# A nanobody interface on FlgB: design review

This site on FlgB, a flagellar basal body rod protein from Gammaproteobacteria, presents a strip of nonpolar side chains on helices, bordered by polar groups and a short loop. A binder has to cover the greasy strip closely while finding partners for any polar atoms it buries along the edges.

Target: MIEDIGGITSKLVSLALDVASQRQQVIANNIANAQTANFAPQRVRFETLLDDVLTHSVQPNDEEPMAERLGRIRERLQAGELIEASGDNEVKLDLEMARLAENVLRYRALLEGMSKRGSVIKLAITEGK

Starting nanobody: QVQLQESGGGLVQAGGSLRLSCAASGSTFTFNIMGWYRQAPGKQRELVAVIVGPNTYVADSVKGRFTISRDNAKNTVYLQMDSLRPEDTAVYYCNAIRMGRNPEMYWGQGTQVTVSS

A model of the two together, with the target as the first chain:
């Protein structure tokens, strides 16, 4: 029996941290392969999925709890299904380094904001738009 | 507390060379990624060179003139700058990134490099 104790805030923050951790690895792998022939850089897709969850939860006649929708995103993340080709045909090292820096800052903001739950959720939603 | 300290900057004539050093203190762990950025007056900070594990990369604007290296035993990264040009004038910043469950990014205070014509 899965209980919704801990609220949606806790589940969203935990998911956002897991996404940021996977992004760290994907970006690091892109950087490590900057000179690898025929390497296509990858990315982690999350924000459109999160937006779908948030937008869908305000629709009439939808009775599925948001916690179950977030759980499906987590399952897809754990299965590696959120990793996709970035669309670039080569690694652009300066852009990958900038994306890594942004991701480190986001990860640390999420960690720091665990004691300030309301602010962390607001940050995650705003950055996703 | 991890701190990065750059050294080796200064004034040099065009065509000259400088070697920058950046020593990391306050940690015994090896950083996954270390690199050099520069910022000229009125411009954005830009990546100059990075070392990731055994691999090194340099920006196109300095390829063939600059070389990055590291000494893991001293927890130090170096930037060898040859054939310096006036457009290389900037503050040069050391950067280091720790990966893993508690990722963190560190910056040095910067060292001025001035290349006179």
């Amino acid at each position: 029996m899965i209980e919704d104790i801990g609220g949606i805030t806790s589940k969203l923050v935990s998911l956002a941290l897991d996404v940021a951790s996977q992004r760290q690895q994907v970006i690091a792998n892109n950087i490590a392969n900057a000179q690898t022939a025929n390497f296509a850089p990858q990315r982690v897709r999350f924000e459109t999925l999160l937006d779908d969850v948030l937008t869908h939860s305000v629709q009439p006649n939808d009775e599925e709890p948001m916690a179950e929708r977030l759980g499906r995103i987590r399952e897809r993340l754990q299965a590696g299904e959120l990793i996709e080709a970035s669309g670039d045909n080569e690694v652009k090292l300066d852009l990958e380094m900038a994306r890594l820096a942004e991701n480190v800052l986001r990860y640390r903001a999420l960690l720091e904001g665990m004691s300030k739950r309301g602010s962390v959720i607001k940050l995650a939603i705003t950055e996703g738009k | 507390q991890v701190q990065l300290q750059e050294s080796g900057g200064g004034l040099v004539q065009a065509g000259g060379s400088l070697r920058l050093s950046c020593a990391a203190s306050g940690s015994t762990f090896t950083f996954n990624i270390m690199g050099w950025y520069r910022q000229a007056p009125g411009k954005q900070r830009e990546l100059v060179a990075v070392i990731v594990g055994p691999n090194t990369y340099v920006a196109d604007s300095v390829k063939g003139r600059f070389t990055i290296s590291r000494d893991n035993a001293k927890n130090t990264v170096y930037l060898q700058m040859d054939s310096l040009r006036p457009e290389d004038t900037a503050v040069y910043y050391c950067n280091a990134i720790r990966m893993g469950r508690n990722p963190e990014m560190y910056w040095g205070q910067g060292t001025q490099v001035t290349v006179s014509s």

All structures and outcomes here are predictions from a structural model, plausible but untested by experiment. Numbering is sequential along each chain and follows no antibody scheme.

At the start, the binder's Ile33 (CDR1), Leu47 (framework) and Val50 (CDR2) gather around target Met97. CDR2 also reaches target Ile31 through Gln35, while CDR3 stretches from target Gln24 across to Arg108. Each trial mutates the incumbent, meaning the best design so far, and is judged against it.

## CDR3 and the CDR2 tyrosine

Trial 1 changes binder Glu104 to Gly, and the verdict is far weaker predicted binding. In the incumbent, this CDR3 glutamate lies against target Arg108 and forms a salt bridge with it. The variant has no reliable bound arrangement. Glycine removes the charge and the side-chain contact while making the backbone more flexible, and this trial cannot say which matters most.

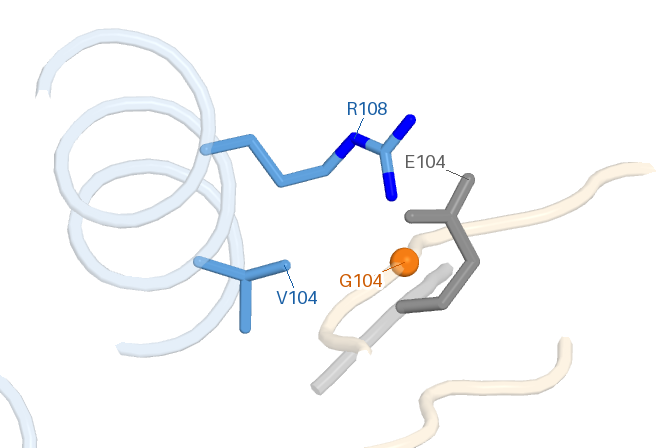
Binder Glu104 to Gly beside target Val104 and Arg108, with the old side chain in gray, the new in orange and target residues in blue. Dashes in these pictures mark polar contacts in a single prediction; a bond that most other predictions lack is treated as absent in the text.

Trial 2 changes binder Arg98 to Tyr, which, taken on its own, appears to strongly disfavor binding in the model. This CDR3 arginine has no consistent contact with FlgB, yet the tyrosine variant fails to dock convincingly. The contacts do not explain this, though the arginine may help shape the loop.

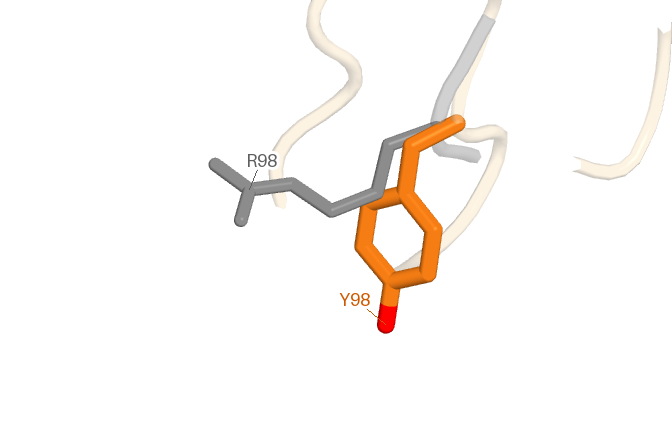
Binder Arg98 to Tyr, with no target residue near enough to be drawn.

Trial 3 engineers Gly100 to Ile into the incumbent, and the mutation is predicted to loosen binding sharply. Binder Gly100 hydrogen-bonds through its backbone to target Gln24. With isoleucine, the model finds no dependable complex. A branched side chain may crowd this approach or forbid a backbone shape that glycine adopts easily.

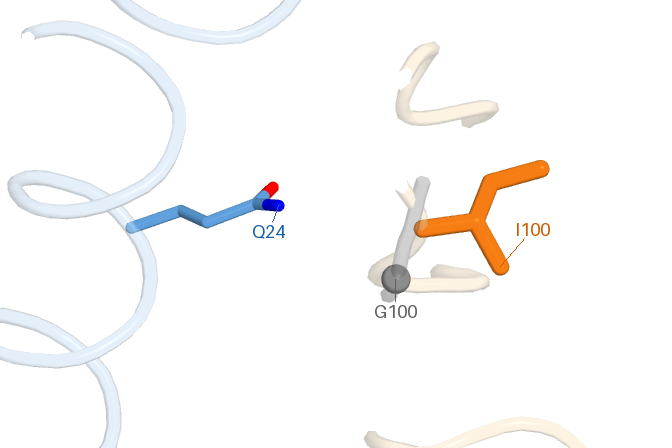
Binder Gly100 to Ile next to target Gln24.

Trial 4 changes binder Tyr57 to Phe; think of it as a major downgrade to predicted binding. The CDR2 tyrosine hydrogen-bonds to the backbone of target Ile31 and Ala32 and rests against Ala34, Gln35 and Leu93. The variant's placement is uncertain. Phenylalanine lacks only the hydroxyl, which suggests that this helix end needs a polar partner.

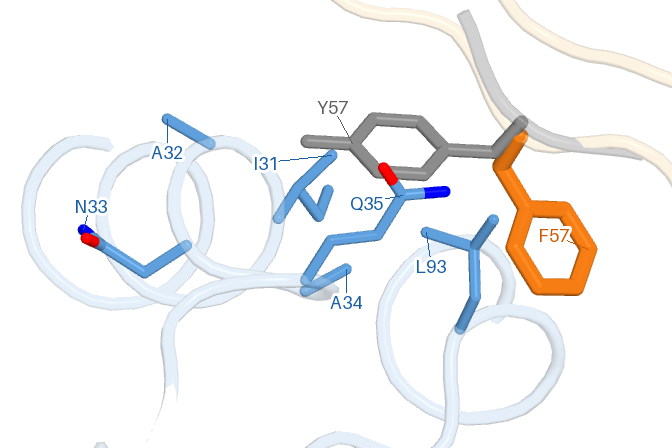
Binder Tyr57 to Phe, laid onto the earlier pose, near target Ile31, Ala32, Gln35 and Leu93.

Trial 5 changes binder Met99 to Ser, and as a result much predicted affinity is lost. The methionine reaches from CDR3 to target Gln24, Ala28 and Leu100. Serine yields no trustworthy complex, probably because it is too short and polar to fill that space.

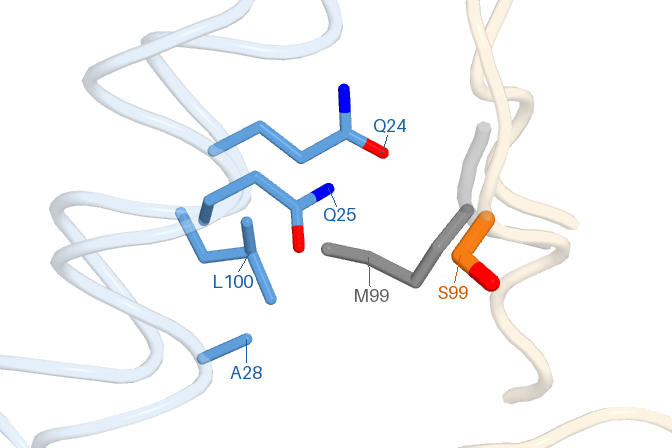
Binder Met99 to Ser, laid onto the earlier pose, among target Gln24, Ala28 and Leu100.

## The tip and return of CDR3

Trial 6 changes binder Gly100 to Asn, and the upshot is a variant expected to bind far worse. The backbone bond to target Gln24 gives way to no well-defined docking at all. A polar side chain does no better than isoleucine, so the likely requirement is glycine's small size or backbone freedom.

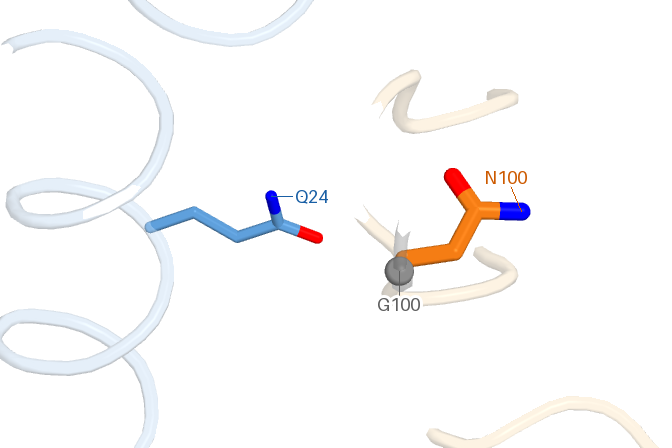
Binder Gly100 to Asn, laid onto the earlier pose, beside target Gln24.

Trial 7 combines binder Ile97 to Val, Gly100 to Asn and Pro103 to Arg. Taken together, they appear to disfavor modelled binding. The nanobody docks differently: binder position 97 trades target Leu100 for Met97, and position 100 loses its hold on Gln24. Binder position 103 leaves target Val104 and Tyr107 for Asp94. Arginine suits an acidic neighbor in principle, but no salt bridge appears, and the individual effects cannot be separated.

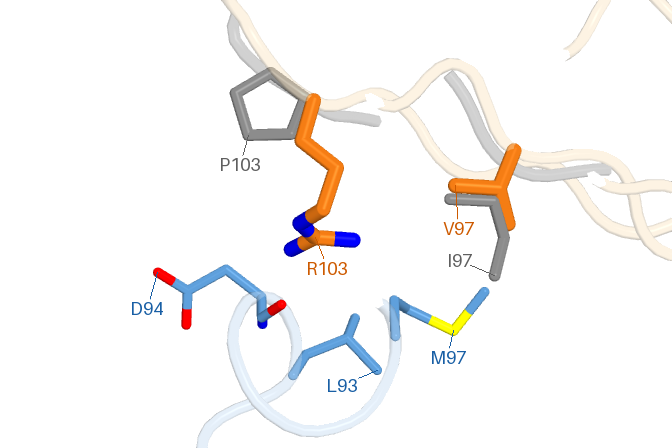
Binder Pro103 to Arg and Ile97 to Val, with the old binder laid onto the new pose, near target Leu93, Asp94 and Met97.

Trial 8 introduces Pro103 to Tyr into the incumbent, where it greatly loosens predicted binding. The binder's proline sits against target Val104 and Tyr107, whereas the tyrosine variant has no credible placement. Proline's compact ring probably both fits this surface and steadies the loop, jobs a large aromatic may do poorly.

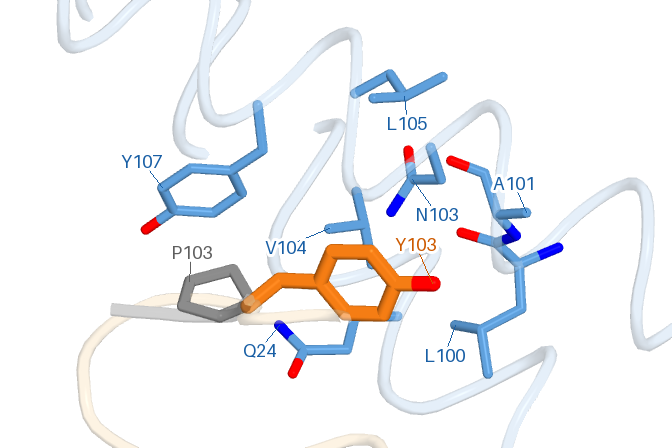
Binder Pro103 to Tyr, laid onto the earlier pose, with target residues including Leu100, Val104 and Tyr107.

Trial 9 changes binder Met105 to Pro, best thought of as a severe downgrade to computed binding. The methionine covers target Ala101, and with proline the model cannot settle on a complex. Proline has less reach and no backbone NH, so it may both uncover the alanine and distort the end of CDR3. After these trials, the starting design is still the incumbent.

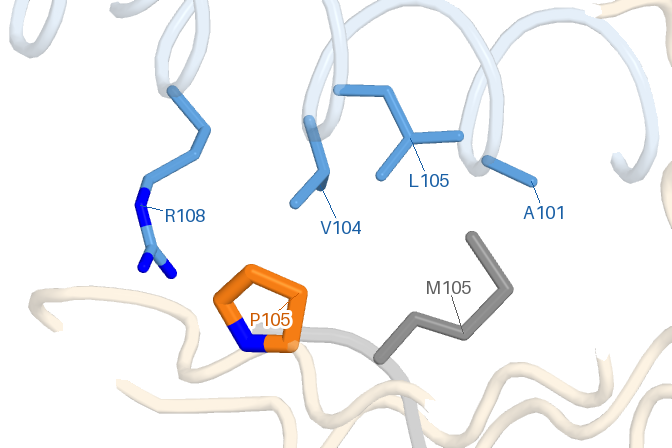
Binder Met105 to Pro near target Ala101, Val104 and Arg108.

## The polar edges and the nonpolar center

Trial 10 pairs binder Asn55 to Lys with Glu104 to Ser, and as a result predicted affinity is gained. In CDR2, Asn55 only grazes target Ala32, while lysine hydrogen-bonds to that residue's backbone. In CDR3, serine gives up the salt bridge but stays against target Arg108, and binder Pro103 gains a backbone hydrogen bond to that arginine.

The salt bridge is therefore dispensable in this combination, and glycine's poor showing may reflect flexibility or the absence of any side chain. Neither mutation can take sole credit. Both are carried forward in the new incumbent.

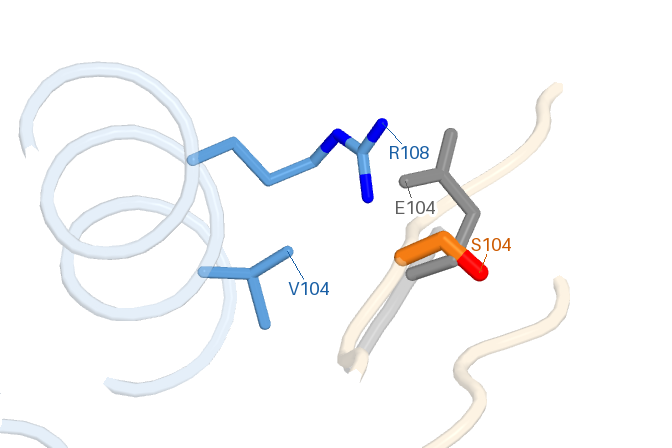
Binder Glu104 to Ser beside target Val104 and Arg108.

Trial 11 changes binder Met99 to Leu, and the verdict is better predicted binding. In this incumbent the methionine touches target Gln24 and Ala28; leucine keeps Gln24 and exchanges Ala28 for Leu100. Set beside the serine result, this suggests that the position needs nonpolar bulk, with a branched, less flexible side chain fitting well. Leu99 joins the incumbent.

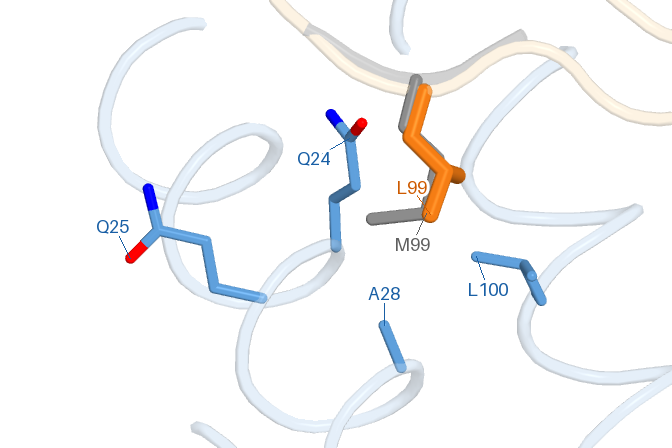
Binder Met99 to Leu among target Gln24, Ala28 and Leu100.

## CDR2 at the helix end, and its partners across the interface

Trial 12 combines binder Ile33 to Val, Gly53 to Asn and Tyr57 to Asn. As a set, they appear to favor predicted binding. Binder Tyr57 by now only leans on target Leu93. Asparagine keeps that contact, adds Ala34 and Gln35, and hydrogen-bonds to the backbone of Ile31 and Gln35. Binder Val33 retains target Met97 and adds Leu100, while position 53 makes no lasting contact before or after.

Nearby, binder Val50 and Val52 pick up target Ile31, and Leu47 picks up Met97, although binder Lys55 loses its hydrogen bond to Ala32. A shorter polar residue at 57 may let the nonpolar surfaces close together, but no variant isolates it. All three mutations are carried forward.

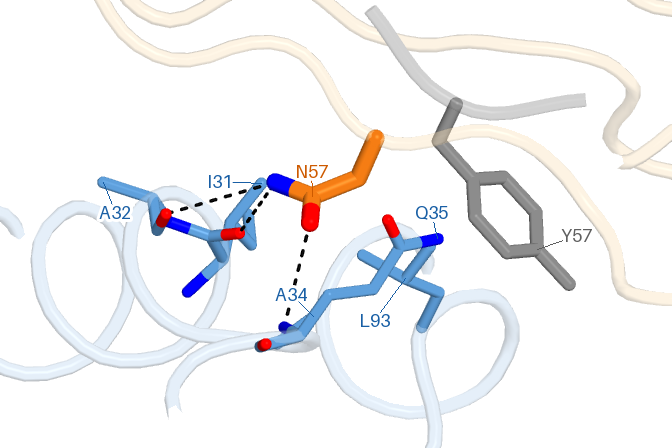
Binder Tyr57 to Asn with target Ile31, Ala32, Ala34, Gln35 and Leu93.

Trial 13 builds Val52 to Ala, Lys55 to Asn and Met105 to Pro into the incumbent, and they are predicted to loosen binding substantially. Binder Ala52 still meets target Ile31 and Ala32, though with less bulk. Binder Asn55 stays on Ala32 and adds a bond to its backbone, and Pro105 abandons target Ala101 for Arg108. Proline is a reasonable suspect given trial 9, but the other mutations may contribute.

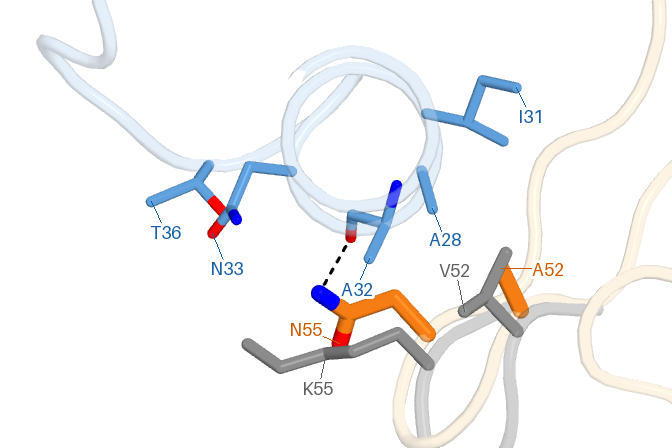
Binder Val52 to Ala and Lys55 to Asn near target Ala28, Ile31, Ala32 and Thr36.

Trial 14 pairs binder Asn57 to Phe with Pro103 to Tyr; count it as a steep downgrade to expected binding. Phenylalanine cannot reproduce the asparagine's bonds to the backbone of target Ile31 and Gln35. Tyrosine replaces a proline that fits against target Val104 and Tyr107 and bonds to Arg108. No convincing complex emerges, consistent with how each residue fares alone in the starting design.

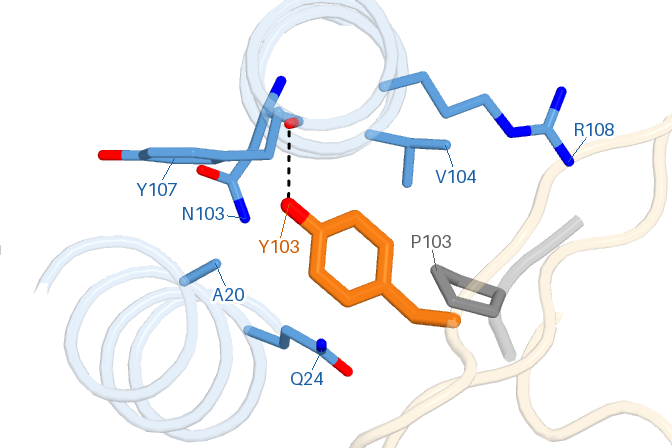
Binder Pro103 to Tyr with target residues including Val104, Tyr107 and Arg108.

Trial 15 changes binder Lys55 to Arg, and predicted affinity is neither appreciably gained nor lost. Both residues lie against target Ala32, and arginine adds a hydrogen bond to Thr36. At this edge, the new bond may merely replace one with water. The incumbent keeps lysine.

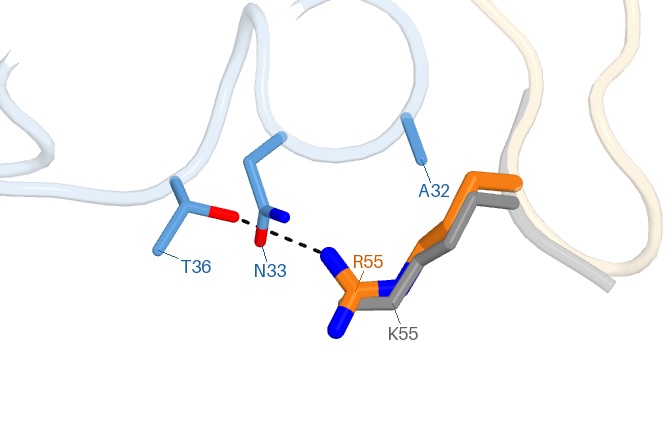
Binder Lys55 to Arg beside target Ala32, Asn33 and Thr36.

Trial 16 combines binder Lys55 to Leu, Asn57 to Tyr and Ile97 to Val, and the upshot is far worse predicted binding. Binder Leu55 and Val97 preserve the contacts with target Ala32 and Leu100, respectively. Tyr57, however, touches only target Leu93, giving up the backbone bonds and the loop contacts. Binder Val33 also loses target Leu100, Val50 loses Ile31, and Val52 loses Ala32. This largely reverses the gains of trial 12 and hints that the ring props the surfaces apart, though its effect is not isolated.

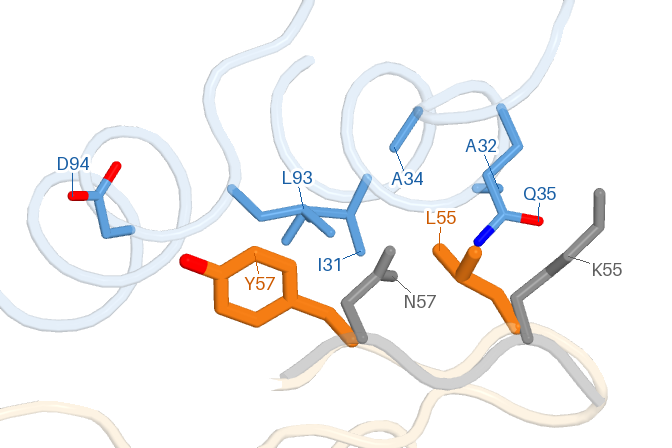
Binder Asn57 to Tyr and Lys55 to Leu, with the old binder laid onto the new pose, near target Ile31, Ala32, Gln35 and Leu93.

## What FlgB wants from a binder

The best design overall comes from trial 12. It carries Ile33 to Val, Gly53 to Asn, Asn55 to Lys, Tyr57 to Asn, Met99 to Leu and Glu104 to Ser. It is predicted to bind far better than the start, with a confidently modelled interface.

Final nanobody: QVQLQESGGGLVQAGGSLRLSCAASGSTFTFNVMGWYRQAPGKQRELVAVIVNPKTNVADSVKGRFTISRDNAKNTVYLQMDSLRPEDTAVYYCNAIRLGRNPSMYWGQGTQVTVSS

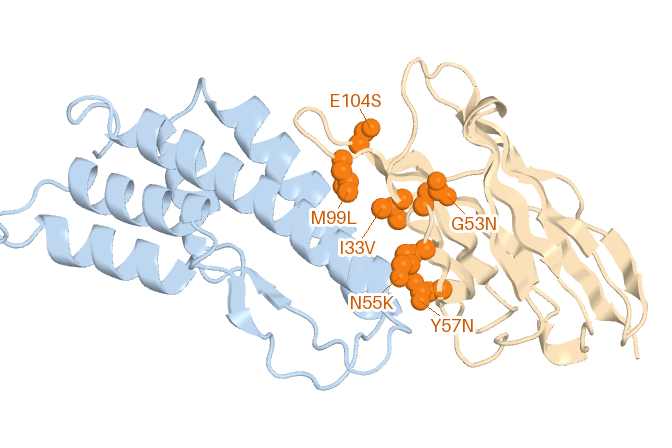
The final complex, with the target in pale blue, the binder in pale orange and side chains that differ from the start as orange spheres.

The predictions favor aliphatic cover for target Ile31, Leu93, Met97 and Leu100, supplied by binder Val33, Leu47, Val50, Val52, Ile97 and Leu99. Binder Met105 extends that cover to target Ala101. The clearest single preference is at binder position 99, where leucine beats methionine and serine does badly.

At the edges, the predictions favor hydrogen bonds involving backbone atoms. Binder position 57 wants a polar group for the backbone around target Ile31 and Gln35, with asparagine in the best combination. Binder Gly100 serves target Gln24, while Pro103 fits against Val104 and Tyr107 and bonds to Arg108. Binder position 55 accepts lysine or arginine, and position 104 can do without its charge when serine is paired with Lys55.

In the binder, the predictions argue against phenylalanine at 57, larger residues at 100, tyrosine at 103, glycine at 104 and proline at 105. They also argue against tyrosine in place of Arg98, a reminder that a residue can matter without steadily touching the target.